Designing a minibinder against an 8-oxo-dGTP diphosphatase

A surface built largely from loops poses a mixed chemical problem. Oily side chains and proline rings lie beside exposed backbone groups, and a binder has to cover the former while paying for any water it strips from the latter. Such is the site considered here, on the 8-oxo-dGTP diphosphatase from Methylacidiphilum. All structures and binding effects below are computed, and none has been measured.

The target sequence is: MTPIDSSSGMQHLGLRPEIPRFALTTDCVVIGFMPDSLHLLLIQRRNPPFQGMWALPGGFVEENEDLEEAALRELKEETNISPSRIVQIGAFGKPGRDPRGRVISIAFLLVMPFENLKPTAGDDAKKACFFPLNQLPLLAFDHQSIIAQGCQKLLFLLNGEKEDNPFALEKVDKKVFQKILKEALDKMSKKN

The starting design, a minibinder of 63 residues, is: QLASLFSSDNFRKSERMNEEFTAFYRRERRARGLSDDDEPDYALDREIWEEFLRRNPEFRQPQ

The binder's first helix runs across the target's loops around Phe50, Pro99 and Leu138 and reaches the helical Gln144. Its second helix lies along the target stretch from Pro48 to Met53. In each round, a script makes one or more substitutions in the best design so far, and the variant is compared with that design.

Q: Binder Asn18, in the first helix, rests against target Phe50 and Phe141 and hydrogen bonds to the backbone of Arg97 and Phe141. What does Asn18Ala do?

A: The variant is predicted to bind worse, and the starting design stays. Alanine keeps only the contact with Phe141. Its methyl group cannot form the hydrogen bonds or reach Phe50, so it probably leaves the space underfilled with nothing gained in return.

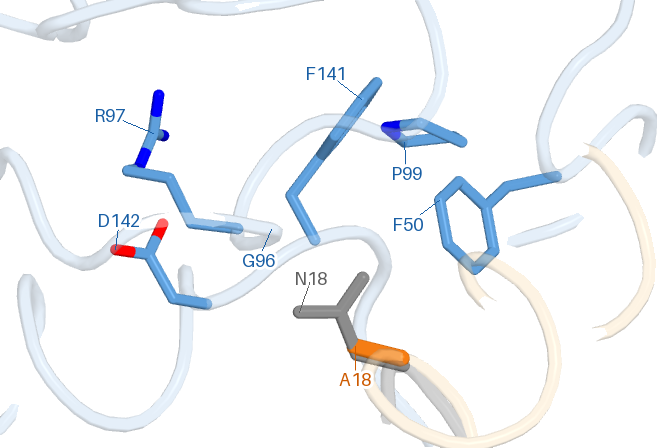
Asn18Ala is shown near target Phe50, Arg97 and Phe141, with the old side chain gray, the new one orange and target residues blue, as in all the close-ups. Throughout, dashed lines are the polar contacts of just the one model drawn; the text follows the consensus of the predictions, so the two can differ.

Q: How does Asn18Leu fare, replacing the same hydrogen-bonding asparagine beside target Phe50 and Phe141?

A: It comes out ahead in the prediction and becomes the best design so far. Leucine also gives up the hydrogen bonds, but it packs against target Phe50, Arg97, Pro99, Phe141 and Asp142, while binder Thr22 loses its packing on Gly96. Taken with alanine, this suggests that filling the space between the aromatic rings with hydrocarbon is worth more than the amide's bonds.

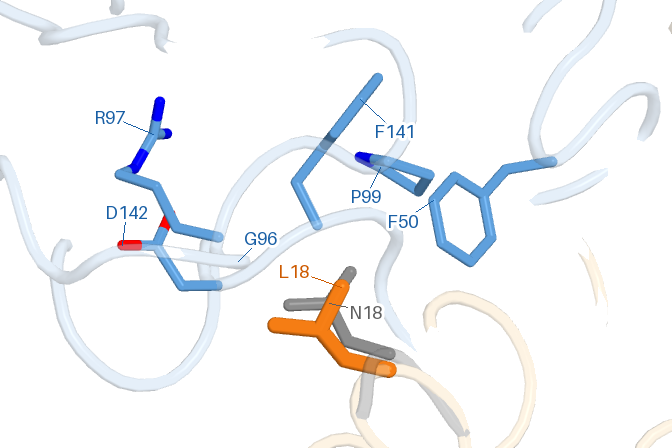
Asn18Leu is shown with target Phe50, Arg97, Pro99, Phe141 and Asp142.

Q: Binder Glu15, in the first helix, leans on target Gln144. What follows from Glu15Tyr?

A: The substitution is predicted to destabilize the complex and is dropped. Tyrosine keeps the Gln144 contact and adds a hydrogen bond to target Ser145, and binder Phe11 and Met17 gain contacts too. However, binder Ser14 loses touch with Gln144, and Leu18 with Pro99. The bulky ring may shift the helix, though the contacts do not clearly explain the result.

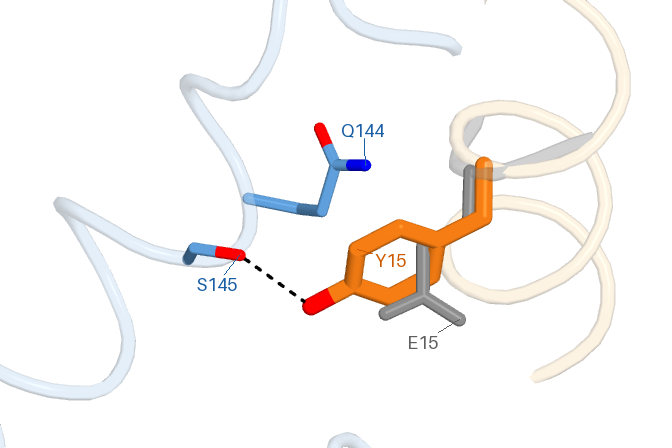
Glu15Tyr is shown with target Gln144 and Ser145.

Q: Binder Leu2, at the start of the first helix, has no lasting contact with the target. Does Leu2Ile matter?

A: Predicted binding is essentially unchanged, so leucine stays. Isoleucine also sits clear of the target, which probably explains the indifference. A hydrogen bond from binder Arg12 to the backbone of target Lys190 disappears at no evident cost.

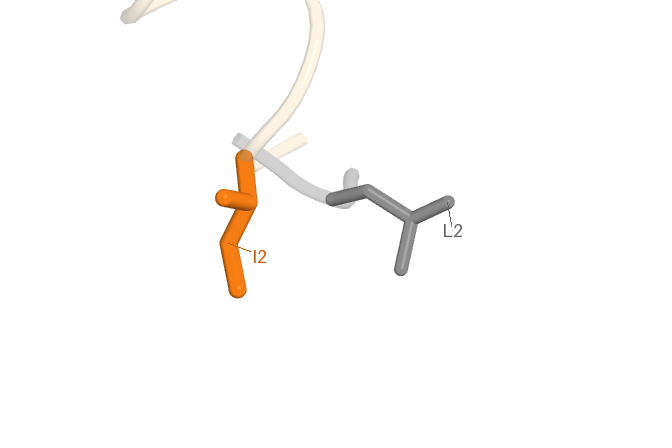
Leu2Ile is shown with no target residue near enough to be drawn.

Q: Binder Thr22, in the first helix, hydrogen bonds to the backbone of target Gly96. What happens with Thr22Val?

A: The two designs finish about level in the prediction, and the substitution is not kept. Valine has a methyl in place of threonine's hydroxyl, and it trades the hydrogen bond for packing on target Pro99. Elsewhere, binder Tyr42 gains contacts with target Asn47 and Pro48, while binder Ser8, Arg12 and Leu18 lose some. The gains and losses seem to cancel.

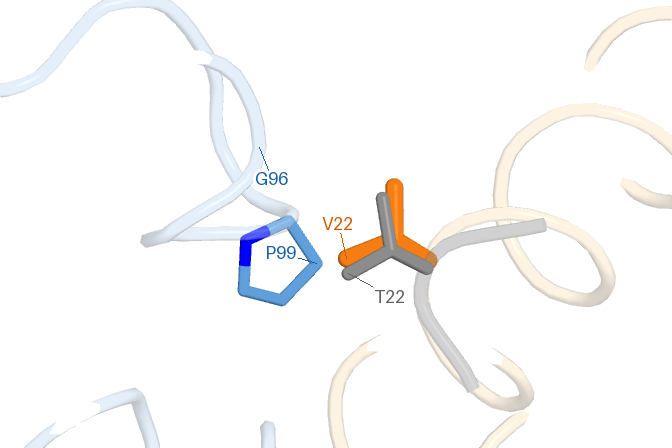
Thr22Val is shown with target Gly96 and Pro99.

Q: In the binder's first helix, Phe6 touches target Leu136, and Met17 covers target Phe50 and Met53. In the second, binder Arg46 lies on target Pro48 and hydrogen bonds to Gln51. What comes of Phe6Leu + Met17Ser + Arg46His?

A: This variant is predicted to bind far worse and is discarded. Histidine preserves both of the arginine's contacts, but Leu6 and Ser17 only graze their former partners. Binder Leu18 and Asp45 also slip off target Pro99 and Pro48, respectively. Lost hydrophobic cover is a plausible cause, although no single substitution can be blamed.

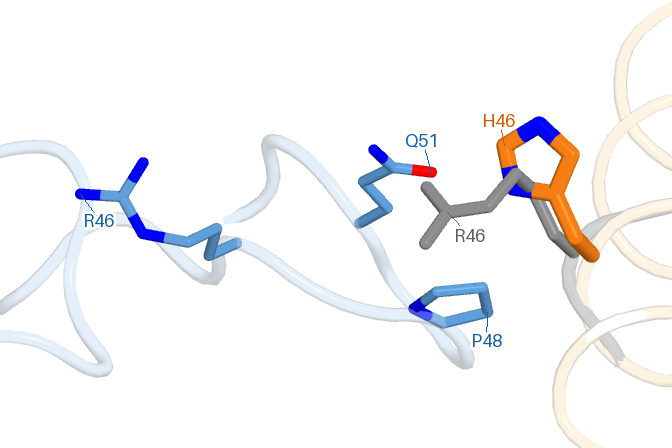
Arg46His in the binder is shown with the target's Arg46, Pro48 and Gln51.

Q: Binder Leu5, in the first helix, makes no regular target contact, and Phe59, in the tail, just brushes target Met53 and Leu138. Binder Arg46 meets target Pro48 and Gln51. What about Leu5Ile + Arg46Lys + Phe59Leu?

A: The prediction shows no real difference, and the set is not carried forward. Ile5 and Leu59 remain as peripheral as their predecessors. Lysine keeps the packing on Pro48 without the bond to Gln51, and binder Tyr42 again meets target Asn47 and Pro48. That Gln51 bond appears dispensable, or at least replaceable.

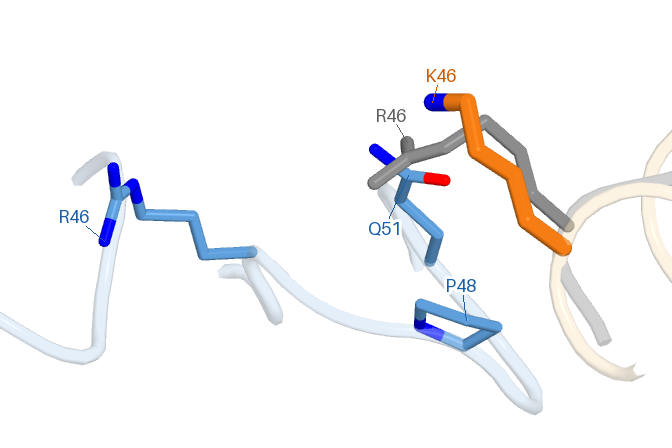
Arg46Lys in the binder is shown with the target's Arg46, Pro48 and Gln51.

Q: Binder Thr22 bonds to the target's Gly96 backbone. In the second helix, binder Ile48 is clear of the target, while Trp49 lies over target Phe50, Gln51 and Met53 and hydrogen bonds to the Gln51 backbone. How does Thr22Val + Ile48Leu + Trp49Phe do?

A: The combination is predicted to bind better, and all three substitutions join Leu18 in the best design so far. Phe49 covers the same residues as tryptophan without the hydrogen bond, Val22 packs on target Pro99, and Leu48 stays off the interface. Binder Tyr42 engages Asn47 and Pro48, while Leu18 loses Pro99 and binder Arg46 loses a bond to Gln51.

Thr22Val alone made no difference, and the Tyr42 contacts have appeared before without benefit. The smaller ring may fit better, or leucine may steady the helix, since it favors helices more than isoleucine does. This round cannot separate those possibilities.

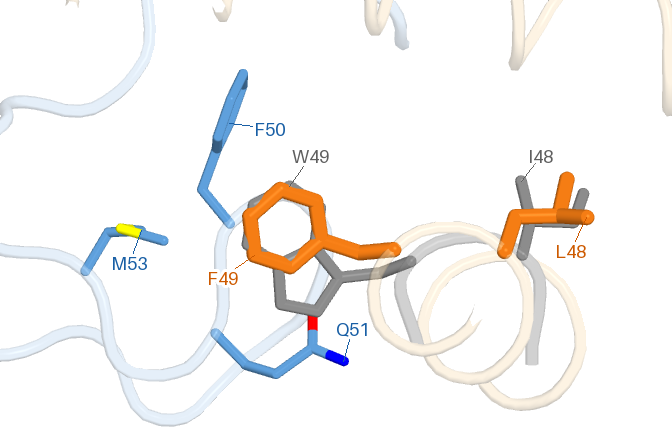
Trp49Phe and Ile48Leu are shown with target Phe50, Gln51 and Met53.

Q: Binder Phe49 now sits on target Phe50, Gln51 and Met53. What is the effect of Phe49Gln?

A: It falls behind in the prediction, so phenylalanine stays. Glutamine still touches Phe50 and Gln51 and hydrogen bonds to the backbone of both, but it no longer meets Met53. Binder Tyr42 and Arg46 also lose contacts with the target's Arg46 to Pro48 stretch. The patch seems to value the broad nonpolar face that tryptophan and phenylalanine share above extra hydrogen bonds.

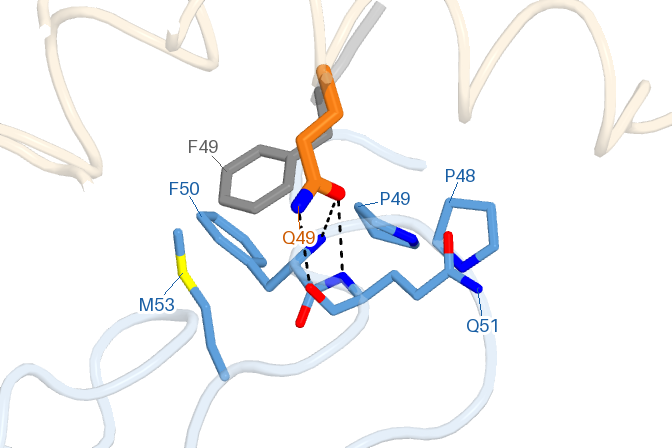
Phe49Gln is shown with target Pro48, Pro49, Phe50, Gln51 and Met53.

Q: Binder Phe21, in the first helix, nestles among target Pro49, Phe50 and Pro99. Where does Phe21Arg lead?

A: Predicted binding is far worse, and the variant is set aside. The model cannot place it reliably on the target, so its contacts are unknown. Prolines and aromatic rings pack well against another ring, and a flexible, charged side chain probably loses that fit and is costly to bury.

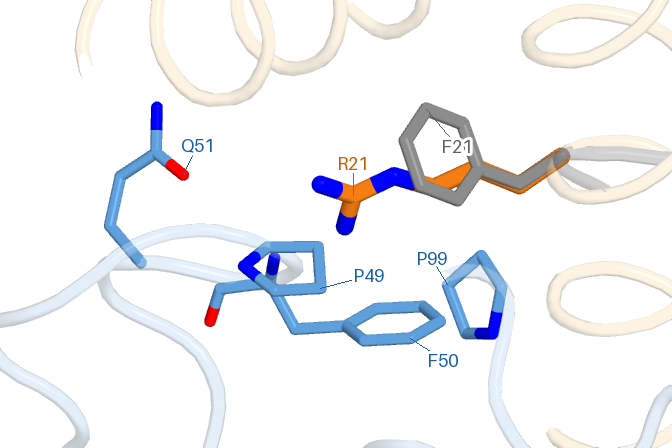
Phe21Arg, laid onto the earlier design's pose, is shown with target Pro49, Phe50 and Pro99.

Q: Binder Ser14, in the first helix, hydrogen bonds to the backbone of target Leu139 and touches Gln144. What does Ser14Ala bring?

A: The complex is predicted to be less stable, and serine is retained. Alanine still touches Gln144 but cannot make the bond. Binder Met17 gains target Leu138, while binder Phe11, Arg12 and Glu15 each lose some contact. The hydroxyl likely satisfies a covered backbone group and helps position the helix.

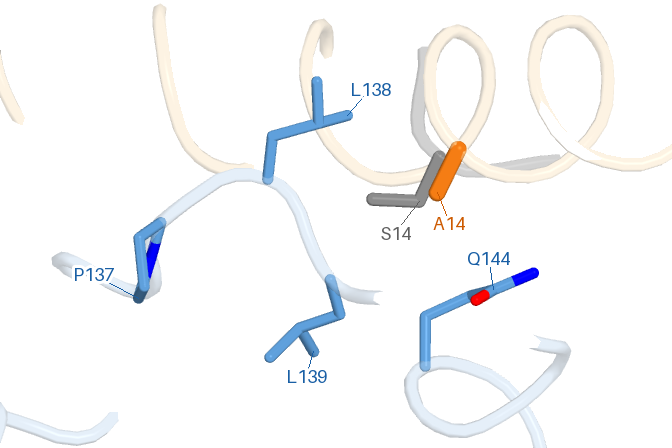
Ser14Ala is shown with target Leu138, Leu139 and Gln144.

Q: Binder Arg46 bonds to the backbone of the target's own Arg46 and contacts Pro48 and Gln51. Binder Phe49 covers target Phe50, Gln51 and Met53, and Phe59 skims Met53 and Leu138. How does Arg46Asn + Phe49Gln + Phe59Ile turn out?

A: It comes out far behind in the prediction and is not adopted. No dependable bound arrangement emerges. Phe49Gln was already unfavorable alone, and shortening residue 46 may loosen the second helix further, though its share cannot be told from that of Phe59Ile.

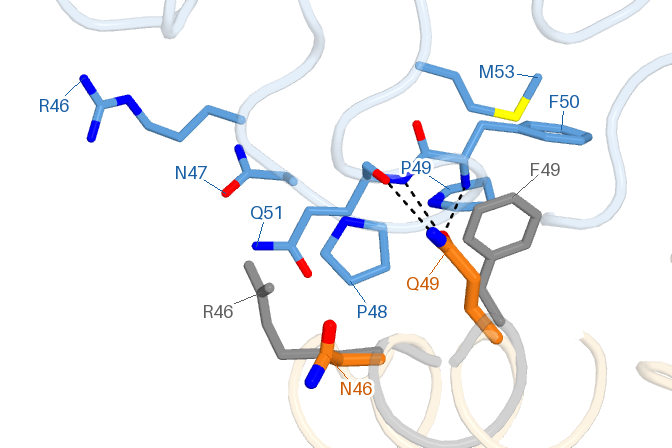
Phe49Gln and Arg46Asn in the binder are shown with the target stretch from Arg46 to Gln51, and Met53.

Q: Binder Phe11, in the first helix, packs against target Gln144, Ser145, Ala148 and Met188. Binder Pro40, in the loop between the helices, grazes target Arg100, and Phe49 lies on the Phe50 patch. What results from Phe11Asn + Pro40Trp + Phe49Leu?

A: The set is predicted to destabilize the complex greatly and is left behind. The binder's position becomes too uncertain to read contacts from. Aromatic rings vanish from both helices while a rigid loop residue turns bulky, and any of these changes could contribute.

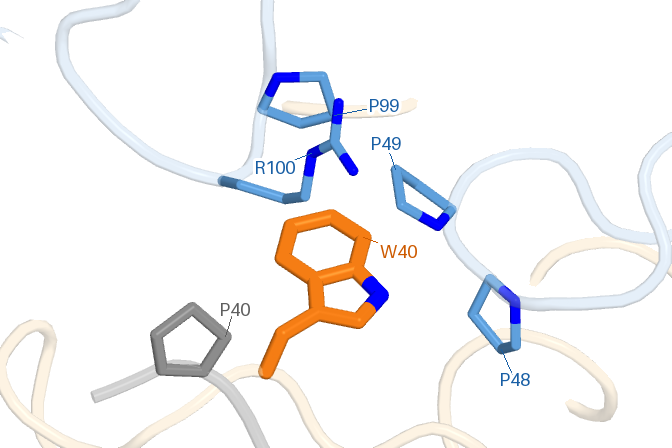
Pro40Trp is shown with target Pro48, Pro49, Pro99 and Arg100.

Q: Binder Phe21 sits among target Pro49, Phe50 and Pro99. Tyr42, in the binder's second helix, bonds to target Asn47 and rests on Pro48, while Glu58, in its tail, hardly reaches target Leu138. What does Phe21Gln + Tyr42Glu + Glu58Ser do?

A: The variant is predicted to bind much worse, with no trustworthy pose, and the best design so far stands. As with Phe21Arg, a polar side chain replaces the ring at position 21, which makes that change a reasonable suspect. The loss of the Tyr42 ring may count too.

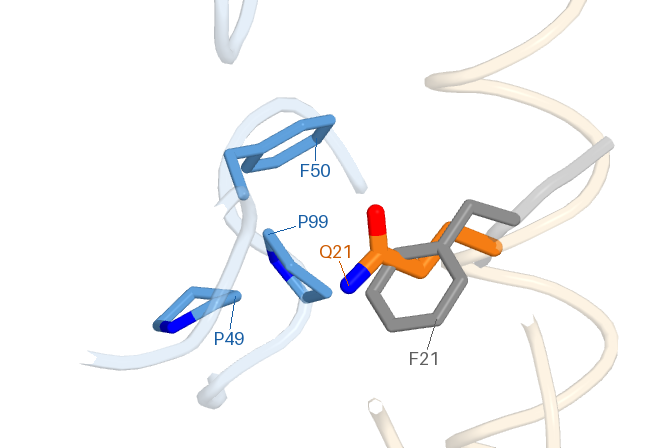
Phe21Gln is shown with target Pro49, Phe50 and Pro99.

Q: In the binder's first helix, Tyr25 packs on target Pro99, and Arg26 lightly touches Gly96. Binder Arg46 lies against target Arg46, Pro48 and Gln51. How does Tyr25Phe + Arg26Gly + Arg46Lys compare?

A: It trails by a wide margin in the prediction and is not kept. There is no credible pose to inspect. Lysine at position 46 was tolerated in an earlier combination, and Tyr25Phe keeps its ring, so suspicion falls on glycine, which tends to weaken helices. That remains an inference.

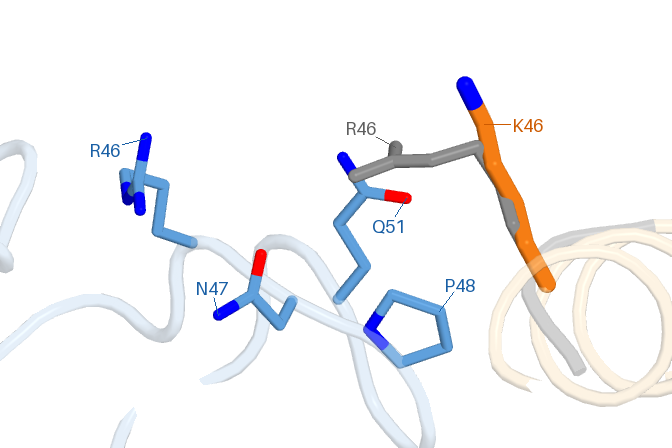
Arg46Lys in the binder is shown with the target's Arg46, Asn47, Pro48 and Gln51.

The best design overall carries Asn18Leu + Thr22Val + Ile48Leu + Trp49Phe. It is predicted to bind far better than the starting design, and its interface is modelled with confidence.

Its sequence is: QLASLFSSDNFRKSERMLEEFVAFYRRERRARGLSDDDEPDYALDRELFEEFLRRNPEFRQPQ

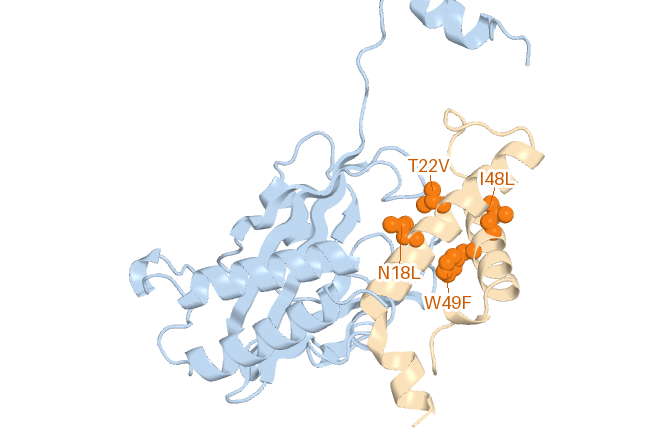
The final complex is shown with the target pale blue, the binder pale orange and the side chains that differ from the start as orange spheres.

The predictions favor a binder that covers the target's Phe50 and its neighbors with well-fitted nonpolar side chains. The clearest cases are leucine at binder position 18, between target Phe50 and Phe141, phenylalanine at 21, among Pro49, Phe50 and Pro99, and an aromatic ring at 49, reaching Met53. Serine at 14 supplies a hydrogen bond to the target's Leu139 backbone that appears worth keeping. Binder Phe11, Met17, Tyr25, Tyr42 and Arg46 extend the interface, though they were changed only in combinations. Position 22 accepts threonine or valine.

The predictions disfavor shrinking position 18 to alanine, putting charged or polar side chains in place of the rings at 21 and 49, removing the hydroxyl at 14, and placing tyrosine at 15. Glycine within the first helix is a less certain hazard. On this surface, an added hydrogen bond is not expected to make up for lost nonpolar cover.